Substitutions in a minibinder against an I36 family protein

The binder covers a patch of strands and neighbouring loops on a peptidase inhibitor family I36 protein from Actinomycetes, where exposed aromatic side chains lie close to charged ones. All structures and binding outcomes described here come from computational prediction, not from measurement.

Target sequence: MRKVKMMRTAAALALAVGTMTAVTATQAQAAEAAASHGCPSGYVCAYPGAGWNGDRPSHKWYTYGAHNLSNMVGTYRLYNNQTGGATVRTCTGYNGTGCQGYLPAGWYIDKDMTPINSITLQP

Starting binder, 71 residues: MEVKVKRIEFDDYYVEEYTVDGVPFRIYYKNGKPFQIAMPPDDDKLELILEVIKEILKENGYSDVKDLRKV

This is the structural model for those sequences.
């Protein structure tokens, strides 16, 4: 279990539960839900370049665990469209070794994937 | 323009989560240096957010957002 200082989804941000503001899920997840970019819900997707490649990911991953990469040279956009607060990490080693930085669901990074040899998807 | 910042500590890095006019982004730091920027997709304020990020990076010795892609 990852040690992180969690915001209270609870009352504070989850808000004001039952408020008409389209609410808890909407603030973070509306942004997340409004932008799939050709990446299905529950997936992590990669796009060549620092953009969305016309909403056509070059790679998609679904299952939790390590995924070894090949021939991913240069900058890719890595978009985490997983559900349930799942994260993704980039790893310099194979089989999920040498990983850094948890990318939360709904967000993307642009990264030179040349030295990256695996990614890990985790709940 | 309203800017809020909070810091999230992990074992070997920390994250500063910025909120600019309600739109969040995160800058990841290791050994006192930024190494990753996480962005929300599809935001009307992307250009404003990028300007704020550029200023933060200049304070950390980087001239452009793209300089972190190879870190």
């Amino acid at each position: 279990m990852r040690k992180v200082k969690m915001m209270r989804t609870a009352a504070a941000l989850a808000l004001a539960v039952g408020t008409m503001t389209a609410v808890t899920a909407t603030q973070a997840q509306a942004a997340e839900a409004a932008a799939s970019h050709g990446c299905p819900s529950g997936y992590v997707c990669a796009y060549p370049g620092a953009g969305w490649n016309g909403d056509r990911p070059s790679h998609k991953w679904y299952t939790y665990g390590a995924h070894n990469l090949s021939n991913m040279v240069g900058t890719y956009r890595l978009y985490n469209n997983q559900t349930g607060g799942a994260t993704v990490r980039t790893c310099t080693g194979y089989n999920g070794t040498g990983c850094q930085g948890y990318l939360p669901a709904g967000w993307y990074i642009d990264k030179d994937m040349t030295p990256i040899n695996s990614i890990t998807l985790q709940p | 323009m309203e800017v809020k910042v909070k810091r999230i500590e992990f074992d070997d890095y920390y994250v500063e989560e910025y909120t600019v006019d309600g739109v969040p982004f995160r800058i990841y730091y290791k050994n006192g240096k930024p190494f990753q920027i996480a962005m929300p997709p599809d935001d009307d304020k992307l250009e404003l957010i990028l300007e704020v990020i550029k200023e933060i990076l200049k304070e950390n010795g980087y001239s452009d957002v793209k300089d972190l892609r190879k870190v």

At the start, the binder's fourth strand runs alongside the target, with M39 hydrogen bonded to target Y108 through their backbones. Binder P24, R26, A38 and P40 gather around target W107, while Y13 and Y28 hydrogen bond to the backbone of target Y102. Each variant is compared with the parent, the best design so far, and all substitutions are in the binder.

A38V with M39W, both in the fourth strand, is predicted to weaken binding greatly. In the parent, A38 rests against target W107 and M39 against Y108, but the variant cannot be placed reliably. Both side chains grow, so crowding is plausible, though this pair cannot show which is responsible.

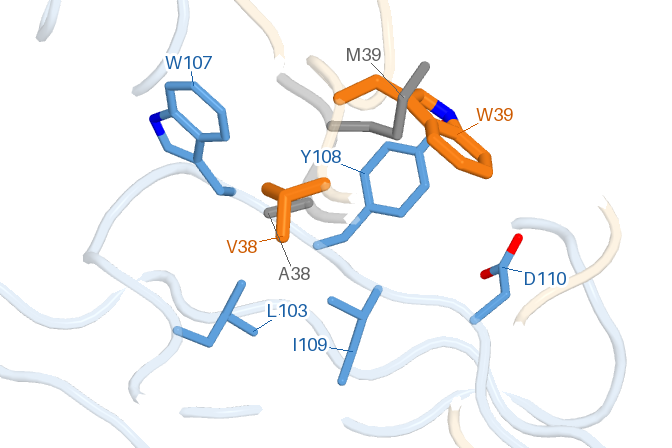
A38V and M39W laid onto the parent's pose near target W107 and Y108, with old side chains gray, new ones orange and target residues blue. In every panel, a dashed line is a polar contact in that particular model; only those that persist from model to model count as bonds in the text.

Q36P, in the same strand, gives a large predicted loss. The glutamine touches target I109, whereas the proline variant finds no convincing pose. Proline lacks a backbone NH and restricts the chain's geometry, which probably distorts the strand.

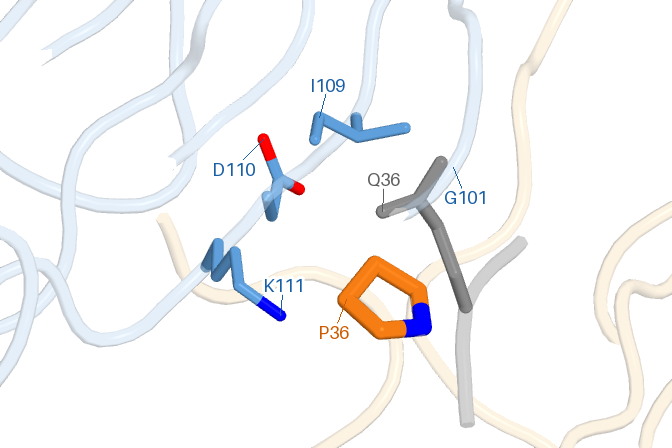
Q36P laid onto the parent's pose near target I109 and K111.

Q36Y makes the binder far more likely to bind, by the model. The tyrosine keeps the contact with target I109, extends to Q100, G101 and K111, and hydrogen bonds to T90, including its backbone. The pose shifts, and the backbone of binder F35 gains a hydrogen bond to target K111. A broad ring tipped with a hydroxyl seems to fill this site while reaching a polar partner at its edge. This variant becomes the parent.

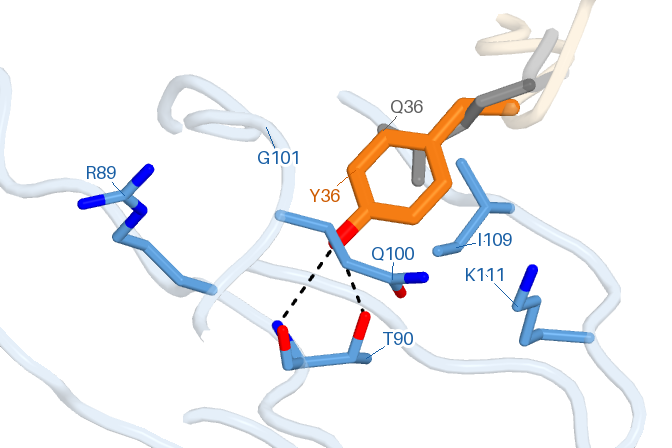
Q36Y among target T90, Q100, G101, I109 and K111.

With L46P, in the first helix, the modelled interface deteriorates sharply. L46 has no lasting contact with the target, yet the variant has no dependable pose. The effect is probably indirect, with proline disturbing the helix or removing packing that supports the fold.

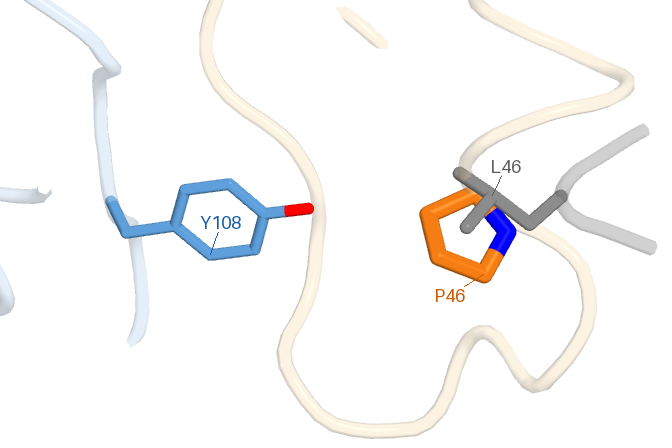
L46P laid onto the parent's pose near target Y108.

F35W, in the fourth strand, leaves the binder much less likely to bind, by the model. The phenylalanine lies against target Q100 and G101, and with tryptophan the placement becomes uncertain. The larger ring system may not fit so close to the target's loop.

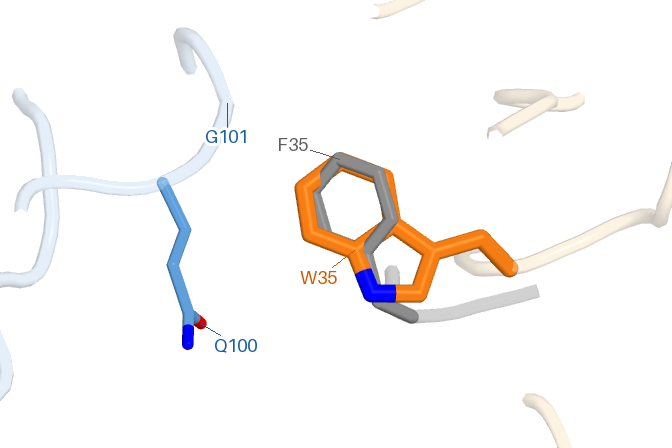
F35W beside target Q100 and G101.

M39Q is predicted to weaken binding severely. Methionine pairs its backbone with target Y108 and also leans on that residue, while the variant yields no trustworthy complex. Glutamine is similar in length and offers the same backbone groups, so the loss suggests that this position needs a nonpolar side chain.

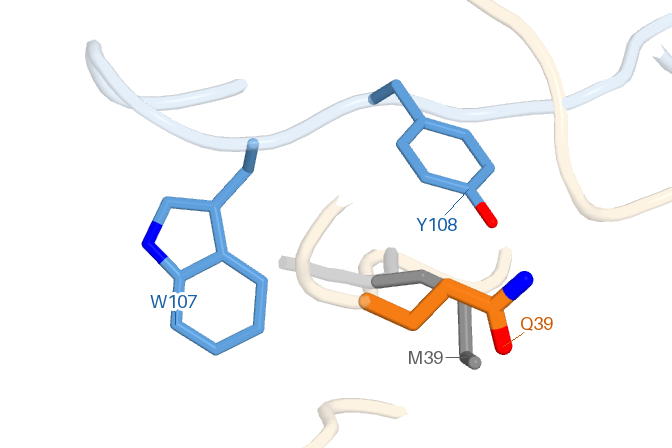
M39Q laid onto the parent's pose beside target W107 and Y108.

R26I with M39F, in the third and fourth strands, brings a predicted gain. The partners are unchanged: I26 meets target W107 as arginine did, and F39 keeps both the backbone pairing and the packing with Y108. Isoleucine and phenylalanine may complement these aromatic residues more closely, but neither can be credited separately. Both are carried into the new parent.

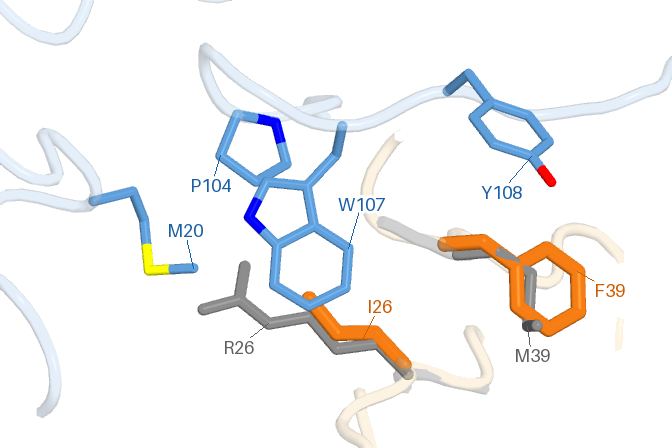
R26I and M39F near target P104, W107 and Y108, with the old binder laid onto the new pose.

Y36E causes a steep predicted loss. The tyrosine's hydrogen bonds to target T90 and its packing from Q100 to K111 give way to an unreliable pose. Although target K111 offers a positive charge nearby, glutamate apparently cannot replace the ring, and partly burying its charge would be costly.

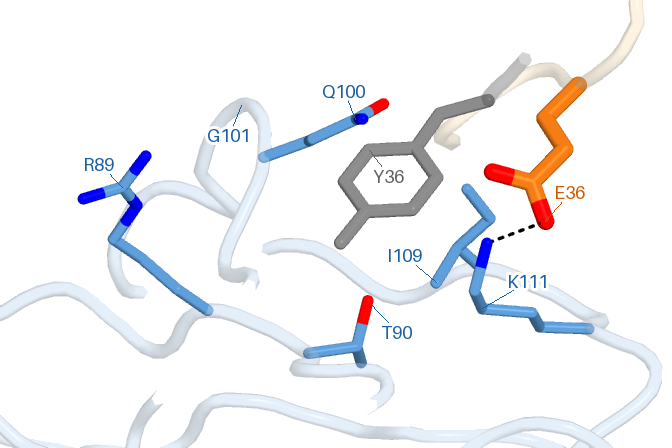
Y36E near target T90, Q100, I109 and K111.

P41A with R69Q, in a loop and the second helix respectively, is predicted to weaken binding. A41 retains proline's contacts with target W52 and Y79 and adds backbone hydrogen bonds to H37 and G106. Q69, however, gives up arginine's salt bridge with target D110 and its contact with T75, and only grazes A50. The new bonds may not make up for the lost charge pair.

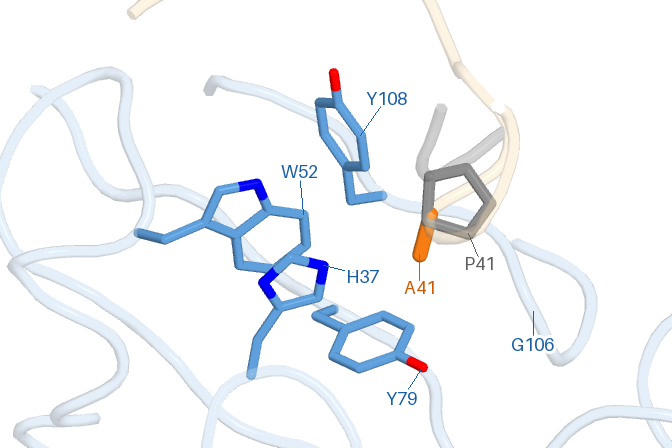
P41A among target H37, W52, Y79 and G106.

Under R69Q alone, the modelled interface deteriorates badly. With the neutral amide in place of the arginine that pairs with target D110, no credible pose emerges, which points to the importance of that salt bridge. The milder loss in the preceding variant suggests that A41 partly compensates.

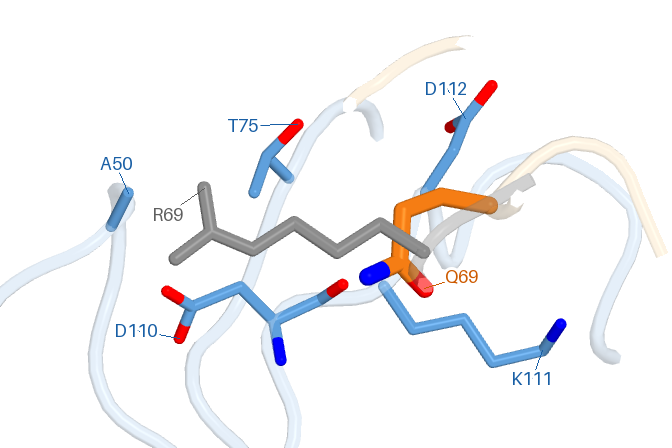
R69Q near target T75 and D110.

I26R with L46P produces a large predicted loss. R26 still touches target W107, but P46 loses leucine's faint contact with Y108 and the pose shifts. Binder Y28 no longer rests on target Y102, nor A38 on W107, although Y36 and P41 make new contacts. L46P was already damaging in an earlier parent, so the result cannot be assigned to the restored arginine.

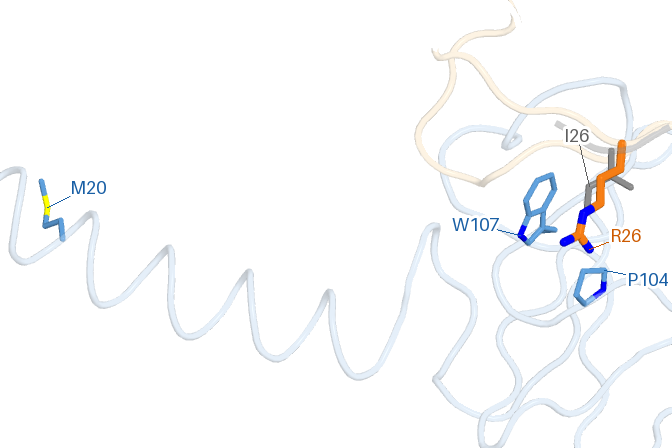
I26R beside target P104 and W107.

A38V on its own makes the binder far less likely to bind, by the model. Alanine sits against target W107, and valine leaves the complex without a well-defined arrangement. There seems to be room for little more than a methyl group here. This substitution could account for the loss in the first variant, so the effect of W39 remains unknown.

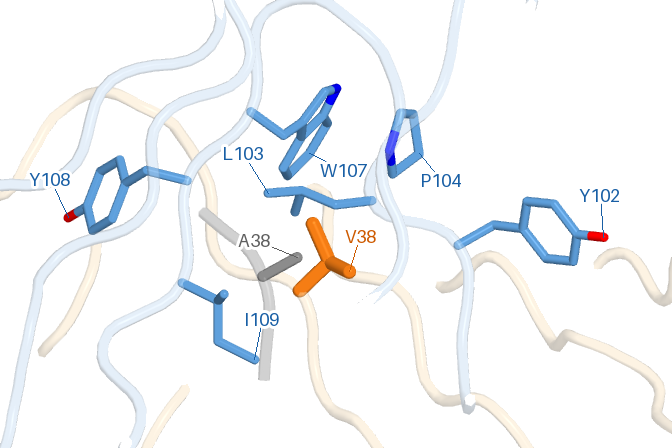
A38V near target L103, W107 and I109.

I37L, in the fourth strand, leaves predicted binding about the same. Isoleucine only brushes target Y108 and I109, and leucine does likewise while also brushing D110. Binder A38 loses its contact with target W107 at no evident cost. A similar hydrophobic residue appears to be tolerated here, but the parent is retained.

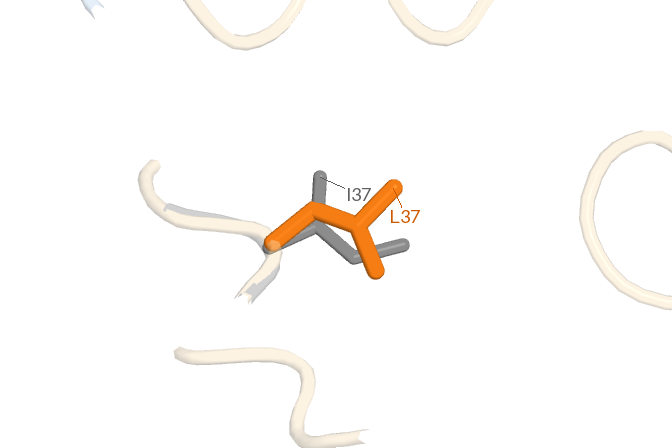
I37L, with no target residue close enough to be drawn.

E16L, in the second strand, gives neither a predicted gain nor a clear loss. Neither side chain engages the target persistently, which is consistent with the lack of effect. The substitution is not carried forward.

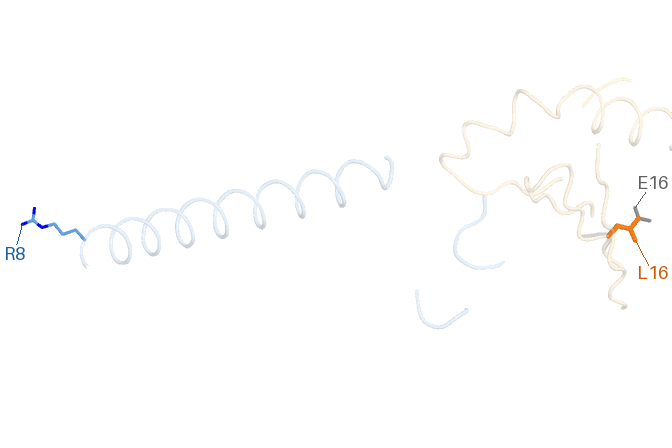
E16L with target R8.

E55Y, in the first helix, is predicted to weaken binding drastically. The glutamate makes no sustained contact with the target, yet the variant cannot be positioned with confidence. The contacts do not explain this result.

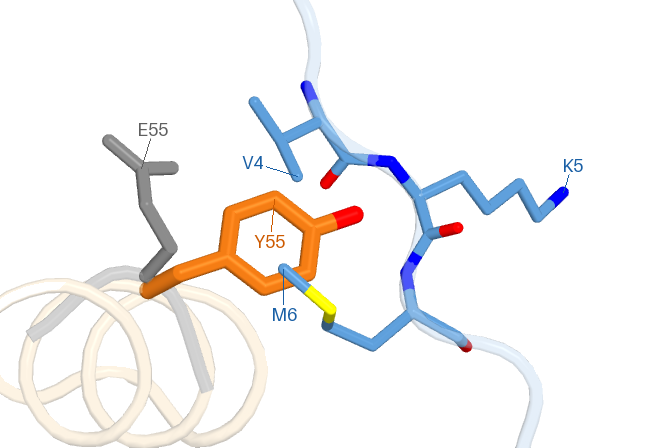
E55Y laid onto the parent's pose near target V4, K5 and M6.

With I26R and R69Q together, the modelled interface deteriorates greatly. R26 stays on target W107, while Q69 trades the salt bridge for a neutral contact with D110 and hydrogen bonds to the backbones of D110 and D112. The pose shifts, giving Y36 and P41 new contacts but separating binder Y28 from target G101 and breaking the hydrogen bond from binder V71 to target K111. R69Q alone is similarly costly, so the share of I26R is unclear.

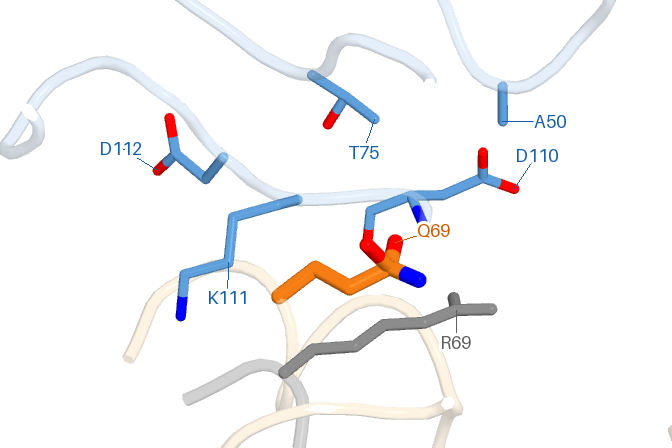
R69Q near target D110, K111 and D112.

I26R with P41A results in a predicted loss. R26 keeps the contact with target W107, and A41 again adds backbone hydrogen bonds to H37 and G106 while staying against W52 and Y79. Isoleucine may fit the tryptophan better, or proline may hold the loop in a useful shape, but the pair does not distinguish these explanations. The parent is kept.

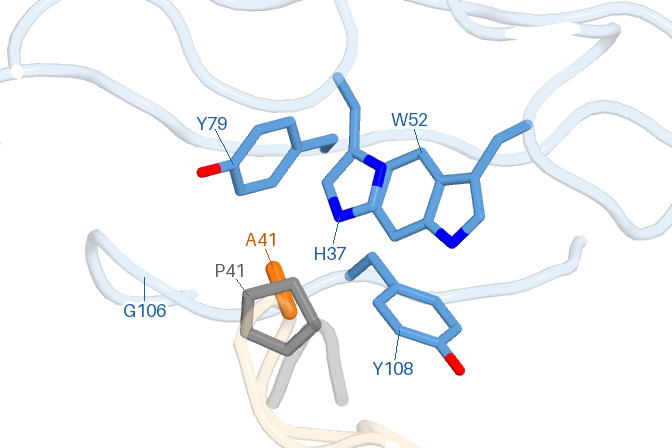
P41A near target H37, W52, Y79 and G106.

The best design overall carries R26I, Q36Y and M39F. It has a confidently modelled interface and is far more likely to bind than the starting design, by the model.

Final binder: MEVKVKRIEFDDYYVEEYTVDGVPFIIYYKNGKPFYIAFPPDDDKLELILEVIKEILKENGYSDVKDLRKV

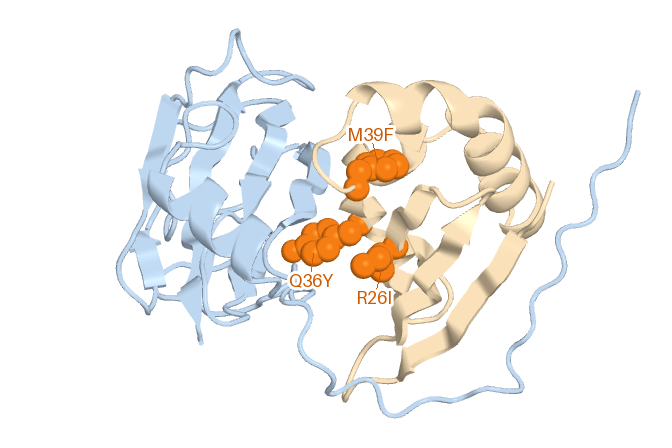
The whole final complex, with the target pale blue, the binder pale orange and side chains that differ from the start as orange spheres.

The predictions favor a binder whose fourth strand pairs with target Y108 and presents closely fitted side chains. Tyrosine at binder position 36 gives the clearest gain, lying among target Q100, G101, I109 and K111 and hydrogen bonding to T90. Position 35 prefers phenylalanine to tryptophan, position 38 needs to stay small against target W107, and position 39 suits methionine or phenylalanine. Isoleucine at 26 is supported only in combination with F39. At the margins, the predictions favor arginine at 69 opposite target D110, and the best design retains P41 against target W52 and Y79, as well as Y13 and Y28 on the target's Y102 loop, though those tyrosines were never varied. The changes to avoid are proline at 36 or 46, glutamate at 36, glutamine at 39 or 69, extra bulk at 35 or 38 and, for reasons unexplained, tyrosine at 55.